Nanobody design against an Archaeoglobaceae MoaD family protein

The target is a MoaD family protein from Archaeoglobaceae, possibly one domain of it.

Target sequence: MIKVKFPSVFTQITKERKVEVENVKTVKELLDKLFERYPQLKERLIKDGEVTPFINIFVNGEDIRHLKGLDTELKDGDEVTFIPAISGG

Starting nanobody, numbered sequentially along the chain: QVQLVESGGGLVQPGGSLRLSCAASGSNISYYPMGWYRQAPGKQRELVAHIPIWDPPKYADSVKGRFTISRDNAKNTVYLQMNSLKPEDTAVYYCNERREVPDPDGYGTPKRYNSWGQGTQVTVSS

This is the structural model for those sequences.
Amino acid sequence: MIKVKFPSVFTQITKERKVEVENVKTVKELLDKLFERYPQLKERLIKDGEVTPFINIFVNGEDIRHLKGLDTELKDGDEVTFIPAISGG
Amino acid sequence: QVQLVESGGGLVQPGGSLRLSCAASGSNISYYPMGWYRQAPGKQRELVAHIPIWDPPKYADSVKGRFTISRDNAKNTVYLQMNSLKPEDTAVYYCNERREVPDPDGYGTPKRYNSWGQGTQVTVSS
Repeated sequence: MIKVKFPSVFTQITKERKVEVENVKTVKELLDKLFERYPQLKERLIKDGEVTPFINIFVNGEDIRHLKGLDTELKDGDEVTFIPAISGG
Repeated sequence: QVQLVESGGGLVQPGGSLRLSCAASGSNISYYPMGWYRQAPGKQRELVAHIPIWDPPKYADSVKGRFTISRDNAKNTVYLQMNSLKPEDTAVYYCNERREVPDPDGYGTPKRYNSWGQGTQVTVSS
């Protein structure tokens, strides 16, 4: 069971600030399931077939870009947070 | 530790077809953008085809309608089907995987890194 927290800008799409997702082993698998459940979320997160630089993804408070990116492993009880980026890099 | 091995190049007459393969190891190709580039003698390396993670493939204008990029995630292999080949397609073709690596200091933006294969020669000649 993975805990997912959305920023307020996604609430129109998800209708929830927090959801739980089962049976995912990586951030990539989590995103695949979230896009299946919320197709409009893909449009907000994906630019040119990749995660937009304007949204950061954190696992237990650490940016996945400092981990293994989409290949970052997820374990039961992990928390994944989407946070808007302050600078557009 | 990522290794990309291209195969399937060769000599072919104009109008012919070839299928290039790129076998990957050290990474799961479904997690990264993959692409094919080519370089002809005296020219810069150029993008031919790109397959993103969550979007349809994109192609250079010069190959649209003739080339198709695809991947087989079970075999961890990327393909380039090249049809209606022209002499202008003569080049060394390189497979590419783009990934991000962590900034070792932990404060900077992660750097993008390209992994390349050794290339496979395609020659289109009458």

Every structure and every effect on binding below is computed, not measured.

Step 1 makes two replacements in the nanobody, Tyr31→His in CDR1 and Trp54→Ile in CDR2. The starting design, our first template, has no reliable pose, so neither old residue has known contacts. The pair is expected to hurt and is dropped. The variant has no reliable pose either, leaving the cause unclear.

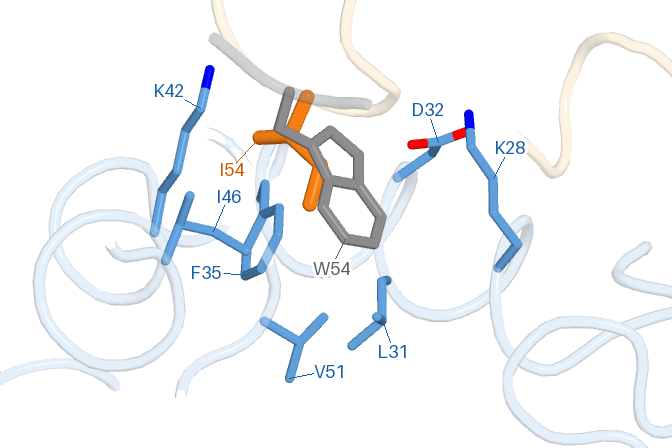
Trp54→Ile near target Lys28, Phe35 and Lys42, with the old side chain gray, the new one orange and target residues blue. Each close-up shows one of several predicted models, with close polar atoms joined by dashes; only those that persist from model to model count as bonds in the text.

Step 2 tries Arg98→Leu and Gly106→Asn in CDR3, again with no contacts to go on. The variant is inferior by the score. Its placement stays uncertain, so no contact explains the result, and the template stands.

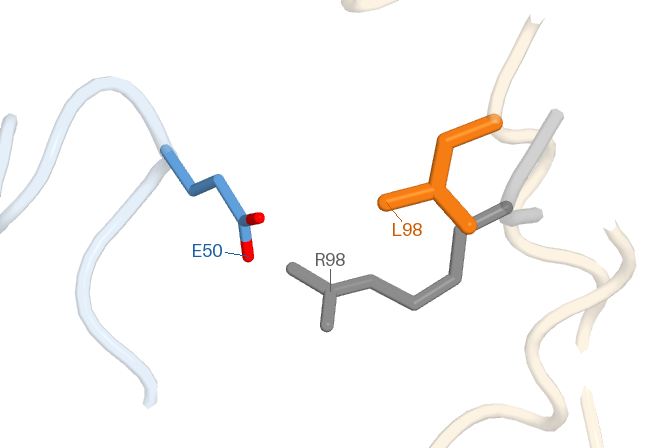
Arg98→Leu, with target Glu50.

Step 3 is Glu100→Gly, at another CDR3 position without established contacts. Predicted affinity increases, and this becomes the template. A credible pose now emerges, with Gly100 grazing target Glu50. Removing a negative charge near that carboxylate may relieve repulsion, and glycine may also let the loop bend more easily.

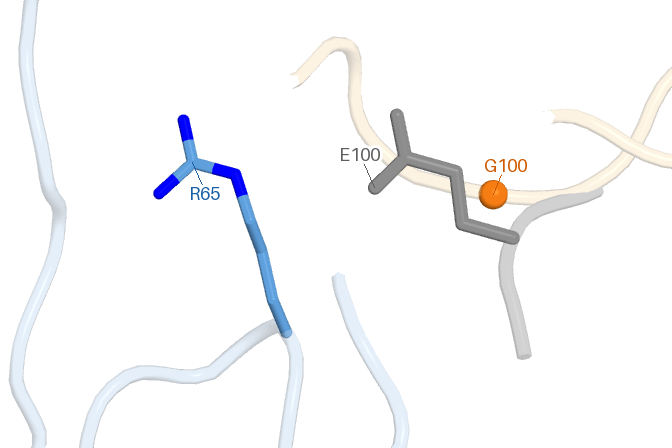
Glu100→Gly, with target Arg65.

Step 4 combines Asp55→Leu in CDR2 with Gly100→Ala. Asp55 rests against target Gly49 and hydrogen bonds to its backbone, while Gly100 only brushes target Glu50. The pair is predicted to destabilize the complex greatly and is discarded. No dependable pose remains. Leucine's side chain cannot make the hydrogen bond, and alanine restricts the loop more than glycine, so either could be responsible.

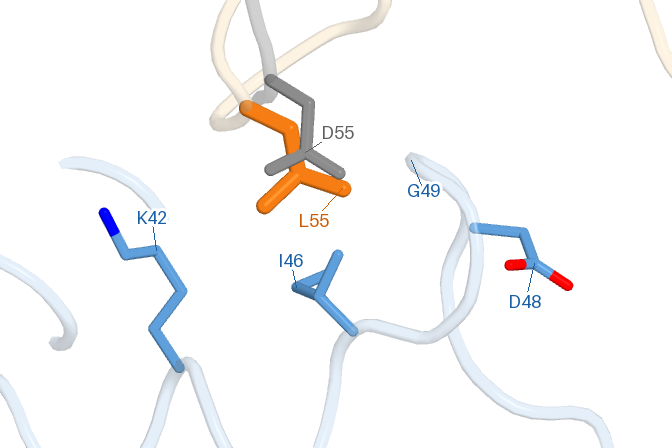
Asp55→Leu, with target Lys42, Ile46, Asp48 and Gly49.

Step 5 is Arg112→His in CDR3, where the arginine forms a salt bridge with target Glu50. The variant is expected to be a much weaker binder, so arginine stays. The pose becomes uncertain, probably because histidine, shorter and mostly neutral, is a poor partner for the glutamate.

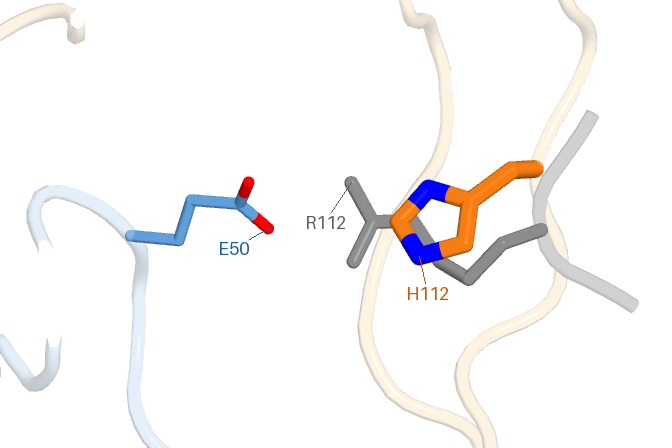
Arg112→His, with target Glu50.

Step 6 tries Tyr31→Asn. The tyrosine hydrogen bonds to target Thr26 and lies against Thr26, Lys28, Leu70 and Asp71. Predicted affinity decreases, and the template is unchanged. The variant cannot be placed reliably. Asparagine can hydrogen bond too, but likely lacks the reach and broad ring needed to cover this patch.

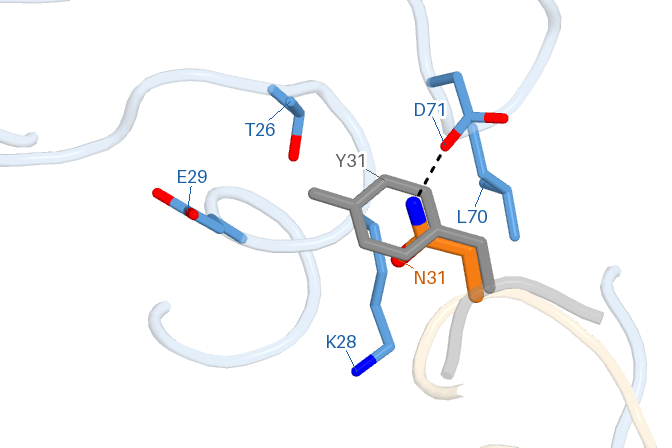
Tyr31→Asn, with target Thr26, Lys28, Leu70 and Asp71.

Step 7 is Asp103→Gly in CDR3, where the aspartate leans on target Arg65. This is predicted to stabilize the complex greatly and gives the new template. Gly103 only skims target Pro53 and Arg65, and neighboring Pro104 gives up its packing against target Pro53 and Phe54. Meanwhile CDR2 gains contacts: Ile53 with target Lys28, and Trp54 with target Lys42 and Gly49. The benefit therefore seems indirect, with a more flexible CDR3 letting CDR2 settle closer.

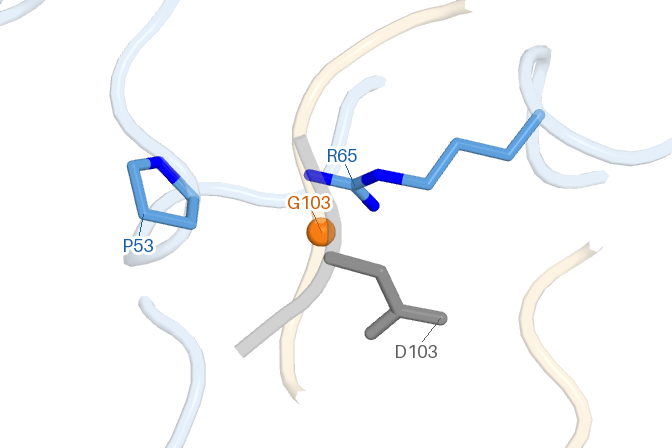
Asp103→Gly, with target Pro53 and Arg65.

Step 8 tries Val101→Ile, at a CDR3 residue that sits against target Arg65 and Gly69. Predicted affinity is essentially unchanged, and valine is retained. Isoleucine keeps both contacts and also reaches target Leu70, so there appears to be room for an extra carbon but little reward for it.

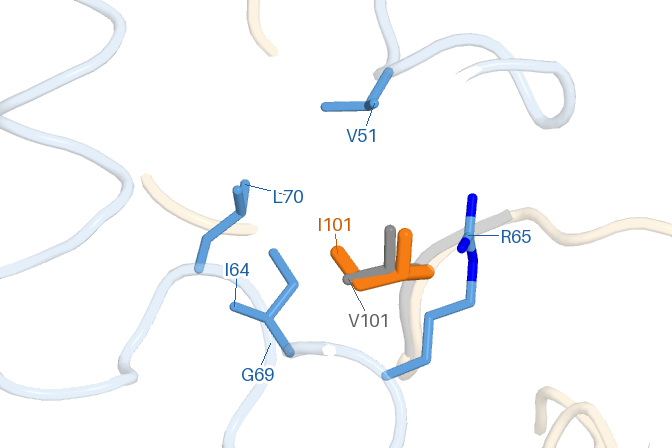
Val101→Ile, with target Arg65, Gly69 and Leu70.

Step 9 is Tyr32→Phe in CDR1, where the tyrosine hydrogen bonds to target Asp71. The variant is far inferior by the score and is set aside. It has no trustworthy pose. Since only the hydroxyl is removed, the bond to Asp71 is probably an important anchor.

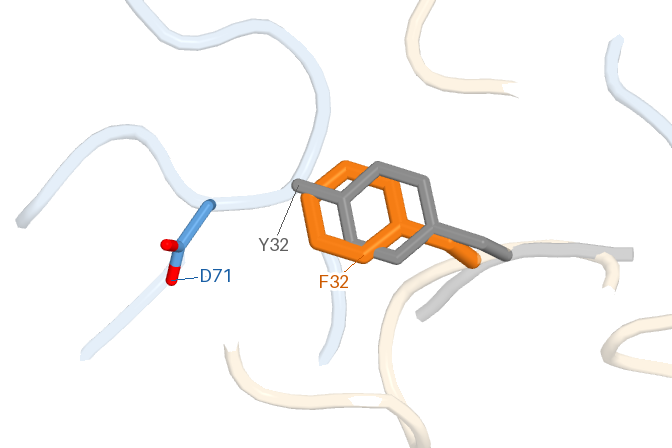
Tyr32→Phe, with target Asp71.

Step 10 makes the replacement Pro110→Leu in CDR3. The proline nestles against target Arg65 and His66. This is expected to hurt badly, so proline remains. Leucine still meets Arg65 but not His66, and nanobody Trp54 loses its packing against target Gly49. Proline's rigid ring may hold the loop in a shape that matters across the interface.

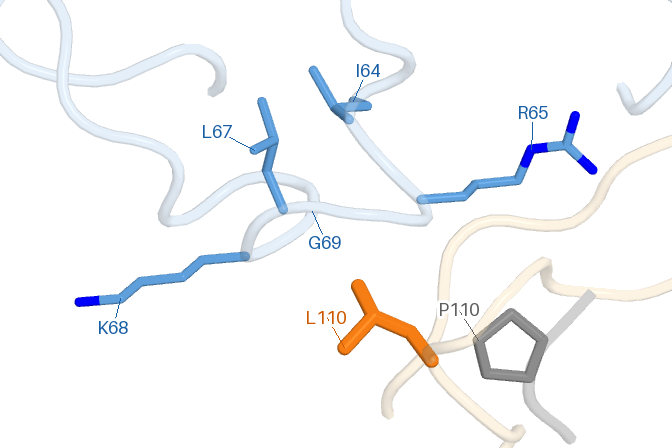
Pro110→Leu near target Ile64, Arg65 and Gly69, with the old binder laid onto the new pose.

Step 11 pairs Tyr32→Leu with Thr109→Ile in CDR3. Tyr32 has its hydrogen bond to target Asp71, while Thr109 makes only glancing contact with target Arg65. Predicted affinity decreases sharply, and neither is kept. The pose is again unresolved. Leucine, like phenylalanine, offers Asp71 no hydrogen bond, though the replacement at 109 may contribute too.

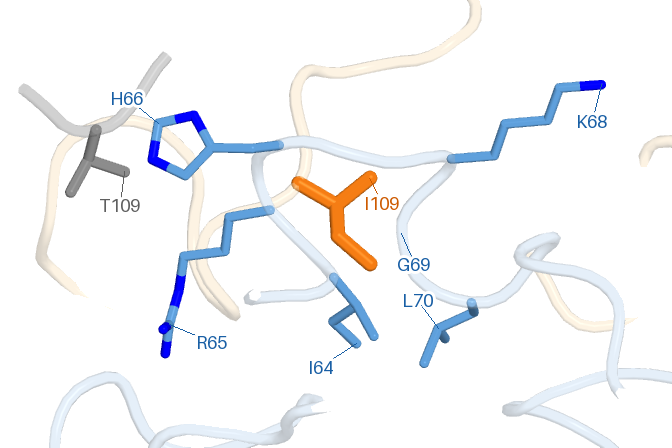
Thr109→Ile near target Arg65, His66 and Gly69, with the variant laid onto the earlier design's pose.

Step 12 is Asp55→Glu, lengthening the side chain that touches target Gly49 and bonds to its backbone. The variant is expected to be a weaker binder, and the template stands. Glutamate preserves both interactions and adds contact with target Asp48, but nanobody Trp54 no longer packs against Gly49. The longer chain may nudge CDR2 out of place or bring two negative charges too close.

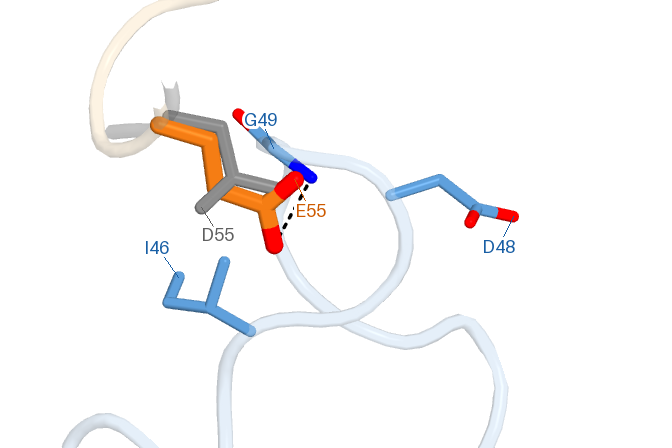
Asp55→Glu, with target Ile46, Asp48 and Gly49.

Step 13 combines Tyr32→Arg with Ile53→Thr in CDR2. Tyr32 bonds to target Asp71, and Ile53 touches target Lys28 and shares a backbone-to-backbone hydrogen bond with target Gly49. The pair is predicted to destabilize the complex severely and is dropped. Yet Arg32 forms a salt bridge with Asp71, and Thr53 keeps the old contacts while adding hydrogen bonds to target Glu50. Nanobody Tyr31, however, leaves target Thr26 and bonds to Asp71, and Pro110 loses its packing against target Arg65. The new polar contacts may cost the existing fit, though the blame cannot be divided between the replacements.

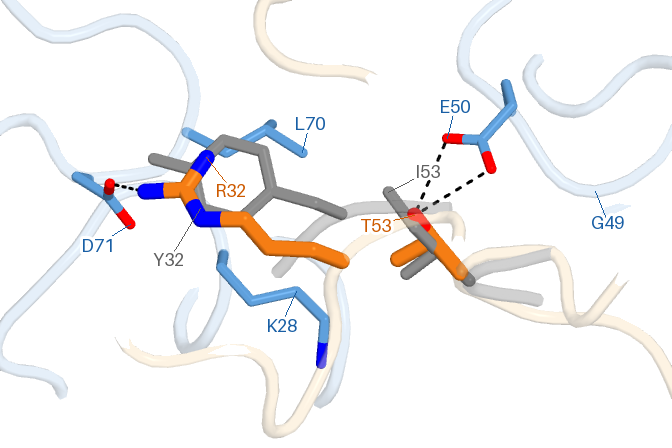
Ile53→Thr and Tyr32→Arg, with target Lys28, Gly49, Glu50 and Asp71.

Step 14 pairs Tyr32→His with Tyr107→Pro in CDR3. Tyr32 bonds to target Asp71, and Tyr107 rests on target Gly88. The variant is superior by the score and becomes the template. His32 maintains the bond to Asp71, while Pro107 has no consistent target contact. Histidine may supply that bond from a more compact ring, or proline may stiffen CDR3 usefully, but neither is tested alone.

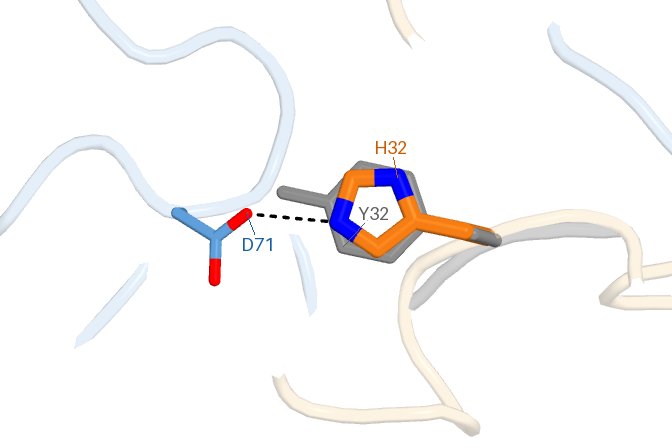
Tyr32→His, with target Asp71.

Step 15 tries Ser30→Gly in CDR1, where the serine just grazes target Lys28. The replacement is expected to be about neutral and is not adopted. Glycine makes the same faint contact, suggesting that this side chain contributes little.

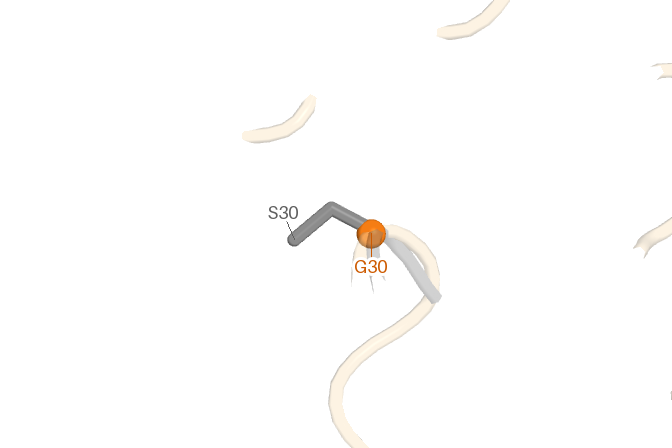
Ser30→Gly, with no target residue close enough to be drawn.

Step 16 combines Pro104→Glu and Pro110→Ile in CDR3. Pro104 lightly touches target Pro53 and Arg65, and Pro110 sits against target Arg65 and His66. The variant is expected to be a far weaker binder and is discarded. It lacks a reliable pose. Removing two prolines may loosen the loop, which fits the leucine result at 110, but their shares cannot be separated.

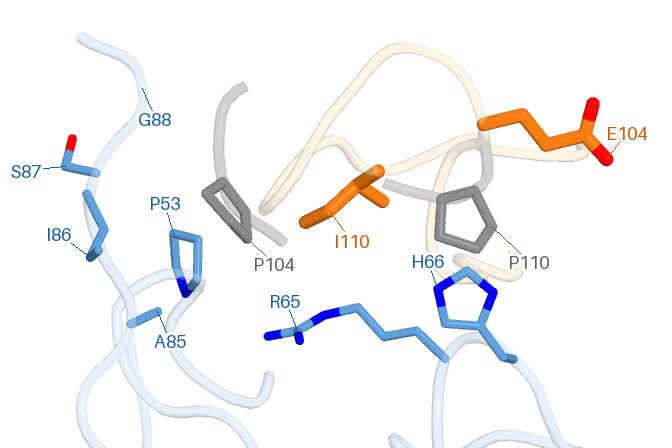
Pro110→Ile and Pro104→Glu near target Pro53, Arg65 and His66, with the variant laid onto the earlier design's pose.

Step 17 is Trp54→Tyr. The tryptophan packs against target Lys28, Leu31, Phe35, Lys42, Ile46, Gly49, Glu50, Val51 and Leu70. It also hydrogen bonds to target Asp32 and makes backbone hydrogen bonds with Lys42 and Gly49. Predicted affinity stays about level, so tryptophan remains. Tyrosine keeps the hydrogen bonds and much of the packing, losing Leu31, Glu50, Val51 and Leu70. An aromatic ring with a hydrogen bond donor apparently covers the essentials.

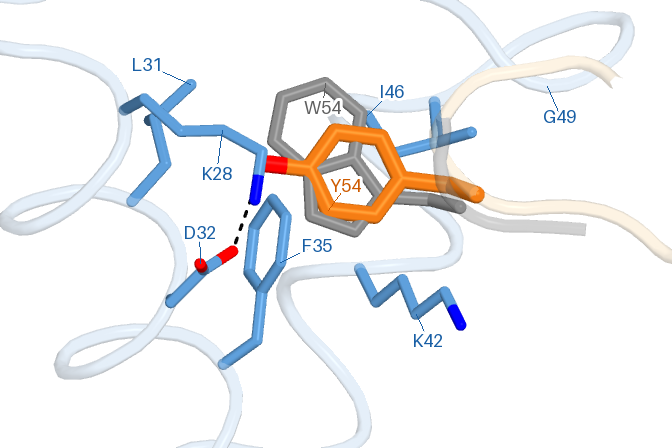
Trp54→Tyr, with target Lys28, Asp32, Phe35, Lys42 and Ile46.

The best design overall is the template from step 14, carrying Tyr32→His, Glu100→Gly, Asp103→Gly and Tyr107→Pro. It is far superior to the start by the score, and its interface is predicted with confidence.

Final sequence: QVQLVESGGGLVQPGGSLRLSCAASGSNISYHPMGWYRQAPGKQRELVAHIPIWDPPKYADSVKGRFTISRDNAKNTVYLQMNSLKPEDTAVYYCNERRGVPGPDGPGTPKRYNSWGQGTQVTVSS

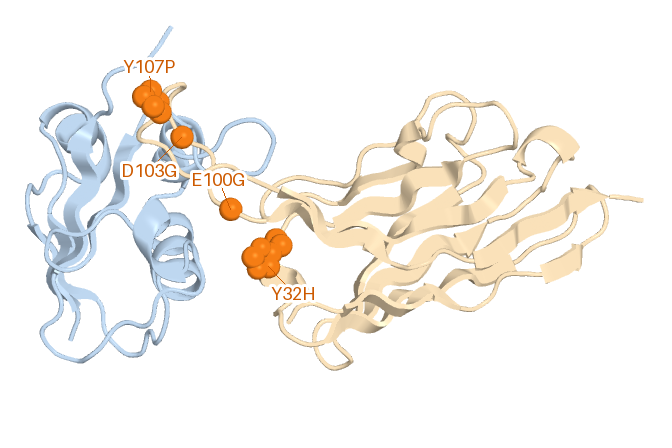
The whole final complex, with the target pale blue, the nanobody pale orange and side chains that differ from the start as orange spheres.

For this target, the predictions favor an aromatic hydrogen bond donor, tryptophan or tyrosine, at nanobody position 54, lying among target Lys28, Phe35, Lys42 and Ile46 and bonding to target Asp32. Beside it, the backbones of nanobody residues 53 and 54 and the short Asp55 engage target Gly49. In CDR1 they favor tyrosine at 31 against target Thr26, and histidine or tyrosine at 32 bonding to target Asp71. In CDR3 they favor Arg112 paired with target Glu50, valine or isoleucine at 101 and proline at 110 against target Arg65, and glycine in place of the acids at 100 and 103.

The predictions argue against nonpolar side chains at nanobody position 32, shrinking Tyr31, lengthening Asp55, and giving up Arg112 or Pro110. Extra contacts alone are not enough: variants that add them while disturbing the existing fit are predicted to bind more weakly.